A binder for this site on a bacterial DUF1273 domain-containing protein had to accommodate two kinds of chemistry side by side: the positive charges of arginines and lysines, and a largely nonpolar stretch of proline-rich loop. The structures described here, and every rise, fall or tie in binding, were computed rather than measured.

Target sequence: MSTCFFIGHREAPDSLLPKLSAEIERHITEYGVTEFVVGRYGRFDSLAAKCVKAAKKRHPGVTLTLLLSYHPYDRPTPTPPGFDGTFYPPGMETVPKRAAIVRANRYMVNHSDYLIAYAWHPASNARELVEYAQKRGKCRNIKITVLPSERKTL

Starting minibinder, 84 residues: QSYMEKALKFFKKALEIFEKNKDKGYKMSEEDFKKLEKEFGYDDEAEDFYLLLKFYLQEDDPEKMFKDYKKFYEELKEEFKRRQ

Predicted structure:
Amino acid sequence: MSTCFFIGHREAPDSLLPKLSAEIERHITEYGVTEFVVGRYGRFDSLAAKCVKAAKKRHPGVTLTLLLSYHPYDRPTPTPPGFDGTFYPPGMETVPKRAAIVRANRYMVNHSDYLIAYAWHPASNARELVEYAQKRGKCRNIKITVLPSERKTL
Amino acid sequence: QSYMEKALKFFKKALEIFEKNKDKGYKMSEEDFKKLEKEFGYDDEAEDFYLLLKFYLQEDDPEKMFKDYKKFYEELKEEFKRRQ
Repeated sequence: MSTCFFIGHREAPDSLLPKLSAEIERHITEYGVTEFVVGRYGRFDSLAAKCVKAAKKRHPGVTLTLLLSYHPYDRPTPTPPGFDGTFYPPGMETVPKRAAIVRANRYMVNHSDYLIAYAWHPASNARELVEYAQKRGKCRNIKITVLPSERKTL
Repeated sequence: QSYMEKALKFFKKALEIFEKNKDKGYKMSEEDFKKLEKEFGYDDEAEDFYLLLKFYLQEDDPEKMFKDYKKFYEELKEEFKRRQ
């Protein structure tokens, strides 16, 4: 059983959909990914969820999980349509609310086998998290796939 | 005001918008989002509400989307009552 997480910019164009869908398909068919987890990265996370929902129609054994940064008793979040569940990481009880999103994302980087990222902007929060994952990947064998920006095709 | 009270207000307002837009396929326009943003702001709790709403809006079947959303809202109301 293998898990793939997503990290991306708050802004992301719909033109990413073909490349994102192709990478999700490759992660299922080539790498044997069975679980995809989406966090809170604005538009990229929304596109990722959309692509995984479509892929699940072709691959019934694949699941889509919503990452929760806040305890579900404190912030009730029923499973949204097309999702198979929610996940609240362990060890969050002492984390300040301001750091909850960052801590939940770092947990996923440390406990996922694959990461698909859209993080081309050098000073962005998404880029920092990808760089964190790259540093951890040397120790944890996480495989990172970075999607290109539109400006840098070819 | 507790998270649950704020959430109930937000999702009730969004439900009213869906009902108003029934004949338009339960769509939510940019102006509808701006109304929500004016009332609820951009703090951490509001960001959770906008995200969850957007996940419902990804459903291609508007009747299924609205049915699932209404069920979600009723469940949230029941949970709030249980906590009283």

The binder's third helix supplied most of the contacts, while its first and fourth helices lay against the target's loop around Arg75 and Pro76. Each mutant was built on the best design so far, the baseline, and compared with it.

The first mutation was lysine 54 to glutamate, at a position in the third helix with no steady hold on the target. Introducing it raised predicted binding greatly. Glu54 formed a salt bridge with the target's Arg43, so the charge reversal probably turned an unfavorable neighbor into a partner. This mutant became the baseline.

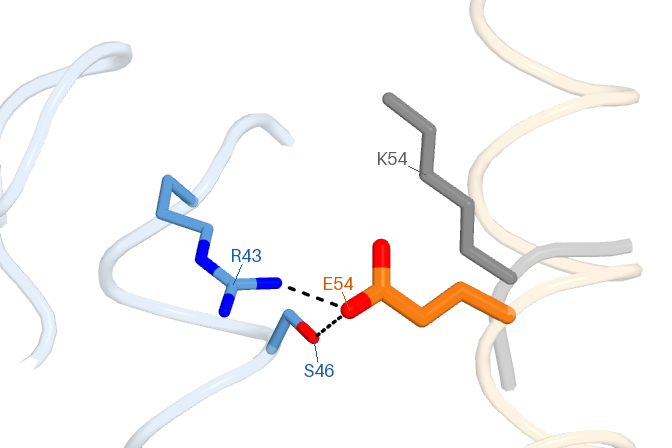
Lysine 54 to glutamate near the target's Arg43 and Ser46, with the old side chain gray, the new one orange and target residues blue. Each close-up shows one of several predicted models, with close polar atoms joined by dashes; the text follows the consensus of the predictions, so the two can differ.

Phenylalanine 55 to tryptophan altered a ring that nestled against the target's Ala49, Leu66, Pro80 and Phe83, its backbone hydrogen-bonded to Lys53. The mutant gave much looser modelled binding. Tryptophan reached the same pocket, but the backbone bond disappeared, as did the binder's Asp60 bridge to the target's Lys57. The larger ring may have nudged the helix out of position.

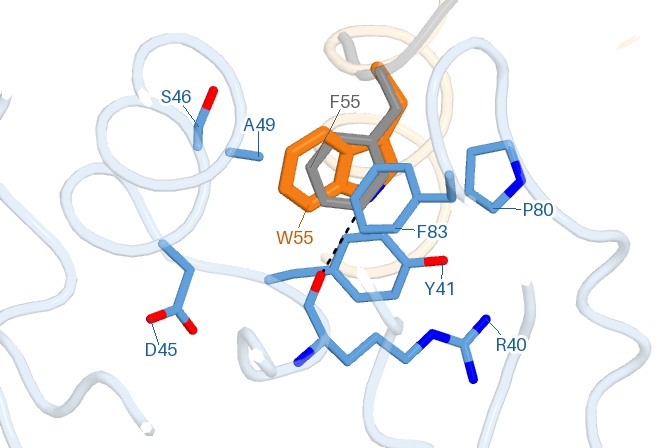
Phenylalanine 55 to tryptophan among the target's Arg40, Ala49, Pro80 and Phe83.

Phenylalanine 55 to tryptophan was then paired with arginine 83 to histidine, in the fourth helix, where the arginine had leaned on the target's Tyr73 and bonded to its backbone. The result was a large predicted loss of affinity. No reliable bound arrangement emerged, and since tryptophan alone had been costly, the histidine's share was unknown.

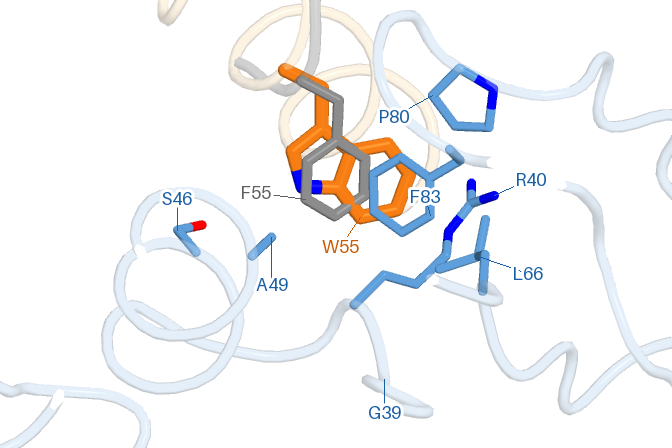
Phenylalanine 55 to tryptophan beside the target's Ala49, Leu66, Pro80 and Phe83.

Next came glutamate 47 to tyrosine, glutamate 54 to glycine and glutamine 58 to aspartate. The glutamates had paired with the target's Arg10 and Arg43 respectively, while the glutamine had hydrogen-bonded to its Ser46 and Lys53. The combination was predicted to reduce affinity. Tyr47 rested against Arg10, Gly54 had no lasting contact, and Asp58 only grazed the target. The lost polar bonds were a plausible cause, though no single mutation could be blamed.

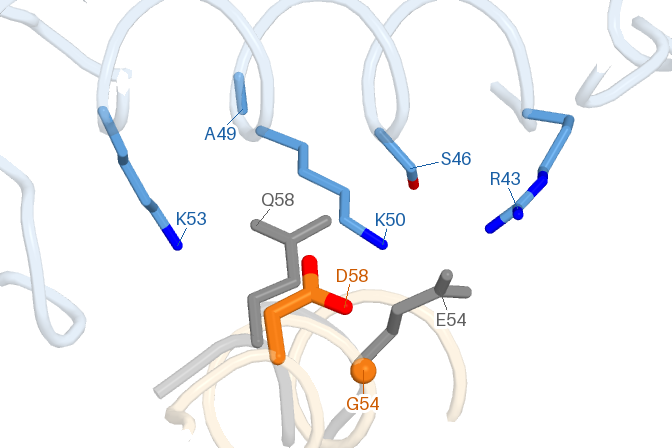
Glutamine 58 to aspartate and glutamate 54 to glycine, with the target's Arg43, Ser46, Lys50 and Lys53.

Glutamate 47 to lysine and leucine 52 to methionine changed the partner of the target's Arg10 and a side chain resting on its Pro80. Modelled engagement of the target intensified, and both were carried forward. Met52 reached the target's Thr77 as well as Pro80, and the binder's Tyr56 also settled onto Pro80. Better packing may have outweighed the like charges of Lys47 and Arg10, but neither mutation was tested alone.

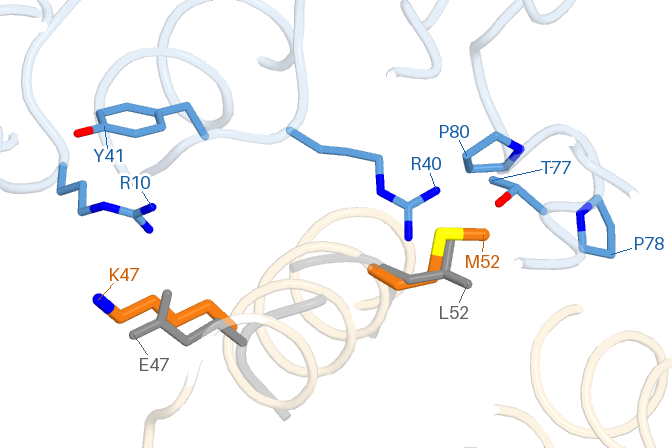
Leucine 52 to methionine and glutamate 47 to lysine, with the target's Arg10, Thr77 and Pro80.

Glutamine 58 to glutamate put a charge on the side chain that bonded to the target's Lys53 and to both the side chain and backbone of Ser46. Once it was made, the computed interaction was severely undermined. Glu58 gained a salt bridge to Lys53 but lost the Ser46 bonds, and the binder's Phe55 lost its backbone bond. An amide can donate hydrogen bonds whereas a carboxylate cannot, which probably mattered here.

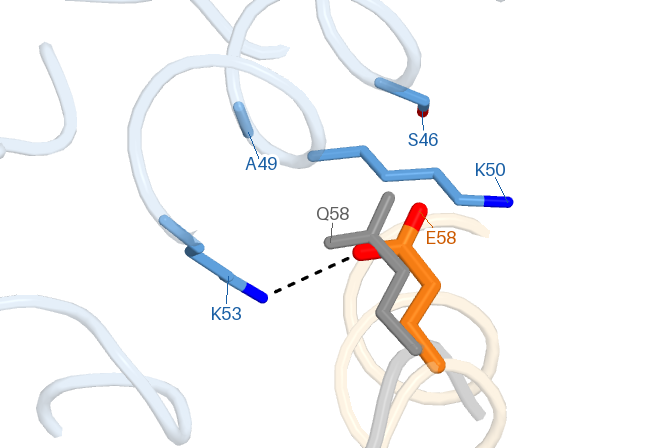
Glutamine 58 to glutamate near the target's Ser46, Lys50 and Lys53.

The following mutant combined alanine 46 to serine, lysine 47 to glutamine and leucine 51 to glutamine. The alanine had no stable contact, the lysine sat by the target's Arg10, and the leucine touched its Arg40 and Ser46. Introducing these raised predicted binding, and all three joined the baseline. Gln47 hydrogen-bonded to Arg10 and lay against the target's Tyr41, Gln51 stayed on Arg40, and the new serine remained unengaged. The binder's Glu59 also gained a bridge to the target's Lys53. Relief of charge repulsion probably helped, although its contribution was not isolated.

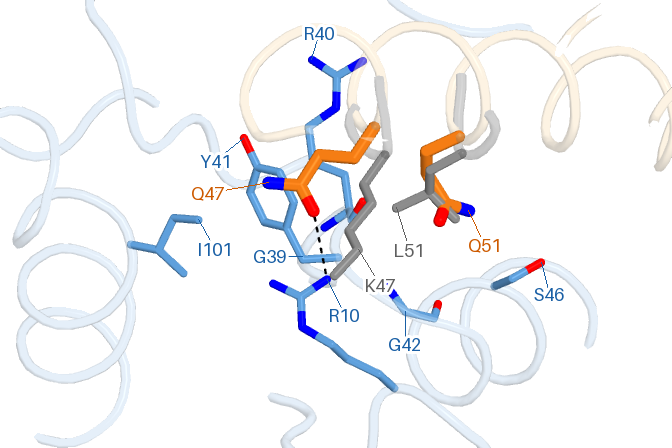
Leucine 51 to glutamine and lysine 47 to glutamine, with the target's Arg10, Arg40 and Tyr41.

Glutamate 45 to histidine came with glutamate 59 to phenylalanine. The former glutamate only brushed the target's Arg75; the latter, in the loop after the third helix, paired with its Lys53 and touched Pro81. The pair produced looser modelled binding. His45 was equally peripheral, while Phe59 kept the proline contact without the salt bridge, the likelier source of the decline.

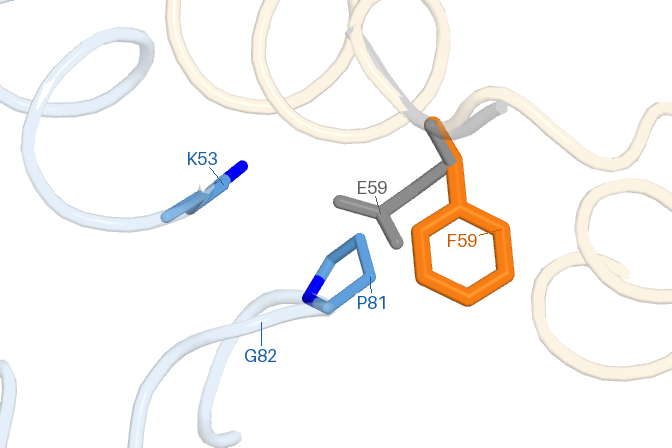
Glutamate 59 to phenylalanine beside the target's Lys53, Pro81 and Gly82.

Methionine 4 to valine shortened a first-helix side chain lying on the target's Pro76. Predicted affinity came out about level, and the baseline was kept. Valine still touched Pro76, as now did the binder's Glu79, suggesting that this contact did not need methionine's length.

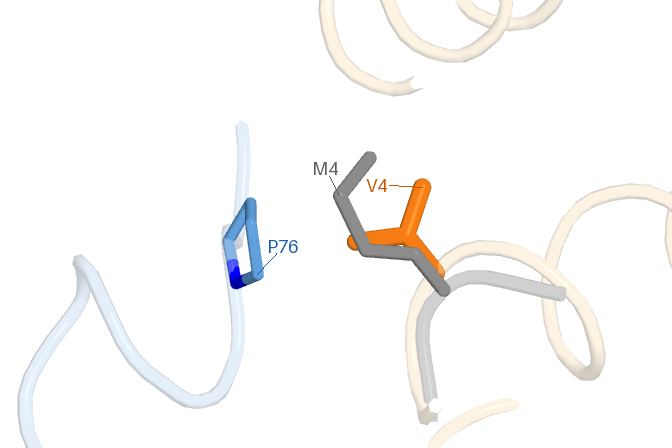
Methionine 4 to valine against the target's Pro76.

Glutamate 59 to phenylalanine was also made alone, again replacing the acid that met the target's Lys53 and Pro81. It was predicted to reduce affinity. The ring lay on Pro81 but evidently did not compensate for the salt bridge, so the earlier decline did not require His45.

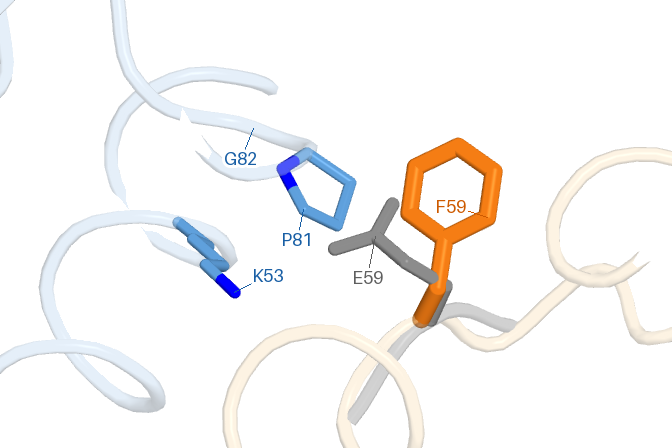
Glutamate 59 to phenylalanine as a single mutation, with the target's Lys53 and Pro81.

Glutamine 47 to tyrosine and glutamine 58 to aspartate replaced one amide bonded to the target's Arg10 and another bonded to its Ser46 and Lys53. Computed engagement waned sharply. Tyr47 bonded to the backbone of the target's Gly42 instead, and Asp58 paired with Lys53, which lost its bonds to the binder's Phe55 and Glu59. As with glutamate at 58, a new salt bridge seemed a poor exchange for the Ser46 bonds, though the tyrosine may have contributed.

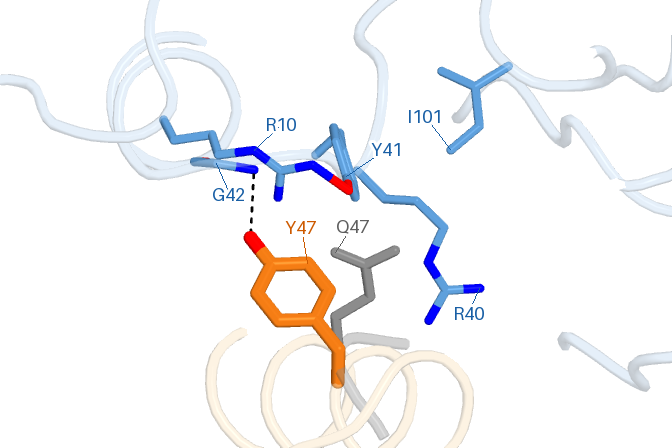
Glutamine 47 to tyrosine near the target's Arg10, Tyr41 and Gly42.

Phenylalanine 55 to methionine and glutamine 58 to arginine changed both the ring in the target's nonpolar pocket and the amide at its Ser46. With these in place, the modelled interaction was greatly weakened. Met55 touched the target's Pro80, Pro81 and Phe83 but no longer Ala49 or Leu66, and Arg58 ended up near its Arg43. Poorer pocket filling and charge repulsion could each have been responsible.

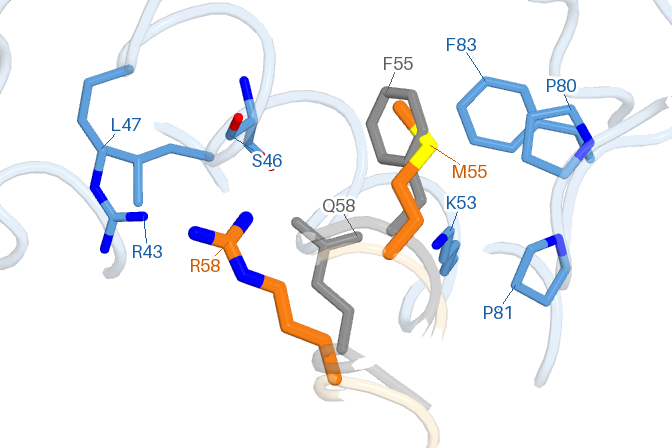
Phenylalanine 55 to methionine and glutamine 58 to arginine, with the target's Arg43, Ser46, Pro80 and Phe83.

Glutamate 45 to glutamine and glutamine 51 to aspartate affected a residue skimming the target's Arg75 and one lying along its Arg40. Introducing them lowered predicted binding substantially. Both replacements kept those contacts, though Asp51 formed no salt bridge and the binder's Glu59 lost its own. The contacts did little to explain so large a drop.

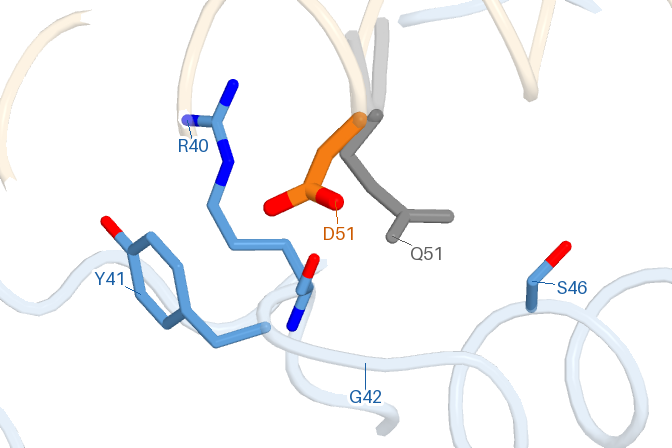
Glutamine 51 to aspartate beside the target's Arg40, Tyr41 and Gly42.

Aspartate 44 to phenylalanine and aspartate 48 to glutamine removed the acids paired with the target's Arg75; Asp48 had also engaged its Arg40 and Tyr41. The mutant produced looser computed binding. Gln48 still hydrogen-bonded to Tyr41, which Phe44 hardly reached. Leaving Arg75 without these partners probably cost more than the added packing elsewhere returned.

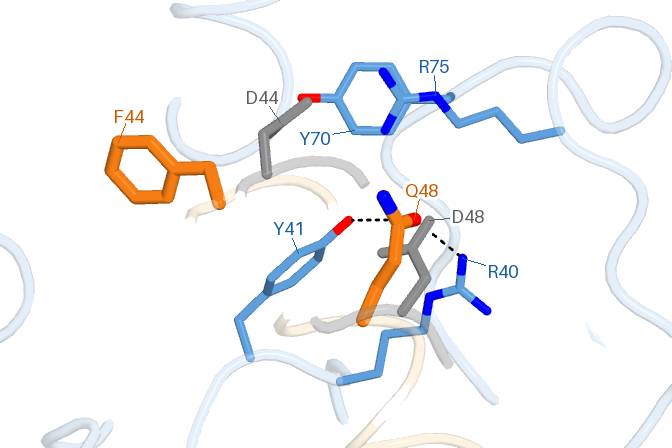
Aspartate 48 to glutamine and aspartate 44 to phenylalanine, with the target's Arg40, Tyr41 and Arg75.

Tyrosine 56 to isoleucine, glutamate 59 to leucine and leucine 76 to tyrosine were made together. The first two residues had touched the target's Pro81, the glutamate also pairing with Lys53, and the third had touched its Pro78. The outcome was a large predicted loss. Ile56 and Leu59 stayed on Pro81, and Tyr76 shifted to the target's Pro76. Bonds to the target's Lys53, Lys57 and Tyr73 vanished, suggesting that nonpolar contact had not made up for them.

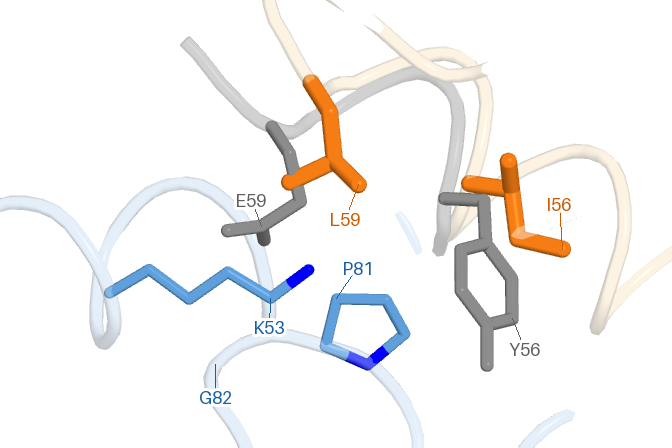
Glutamate 59 to leucine and tyrosine 56 to isoleucine, with the target's Lys53 and Pro81.

Glutamine 51 to leucine restored the original residue against the target's Arg40, while glutamine 58 to asparagine shortened the amide bonded to its Ser46 and Lys53. The pair was predicted to reduce affinity markedly. Asn58 held Ser46 but missed Lys53, and the binder's Gln47 and Asp48 lost contacts with the target's Tyr41. Shorter reach may have mattered, but the leucine could share the blame.

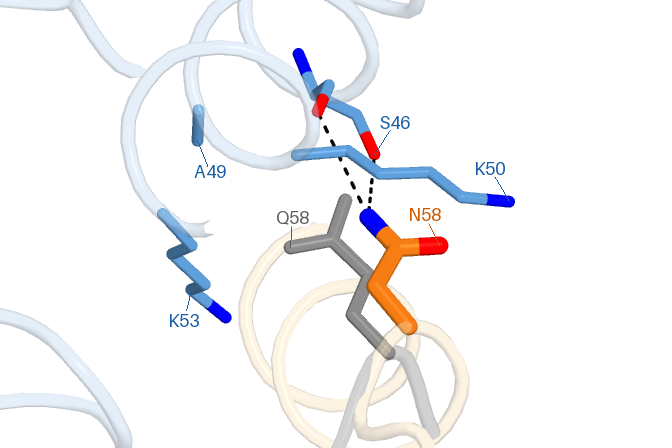
Glutamine 58 to asparagine near the target's Ser46, Lys50 and Lys53.

The best design overall was therefore the baseline carrying Ser46, Gln47, Gln51, Met52 and Glu54. It was predicted to bind far better than the start, with a confidently modelled interface.

Final sequence: QSYMEKALKFFKKALEIFEKNKDKGYKMSEEDFKKLEKEFGYDDESQDFYQMLEFYLQEDDPEKMFKDYKKFYEELKEEFKRRQ

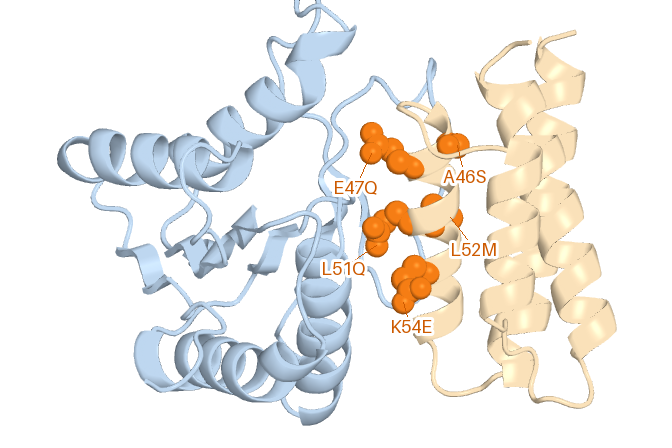
The final complex, with the target pale blue, the binder pale orange and side chains that differ from the start as orange spheres.

The predictions favored a binder with phenylalanine at 55, filling the pocket of the target's Ala49, Leu66, Pro80 and Phe83, and glutamine at 58, spanning its Ser46 and Lys53. They favored acids in particular places: binder position 54 facing Arg43, 59 facing Lys53, and 44 and 48 facing Arg75. Glutamines at 47 and 51, against the target's Arg10 and Arg40, and methionine at 52, on its Pro80, belonged to favored combinations, while position 4 accepted either methionine or valine.

The things to avoid were a larger ring at 55, lysine at 54, and nonpolar replacements for the acids that formed salt bridges. Every mutant that altered Gln58 also fared worse in the models, so even on this basic surface, added negative charge was not favored where it displaced a well-fitted amide.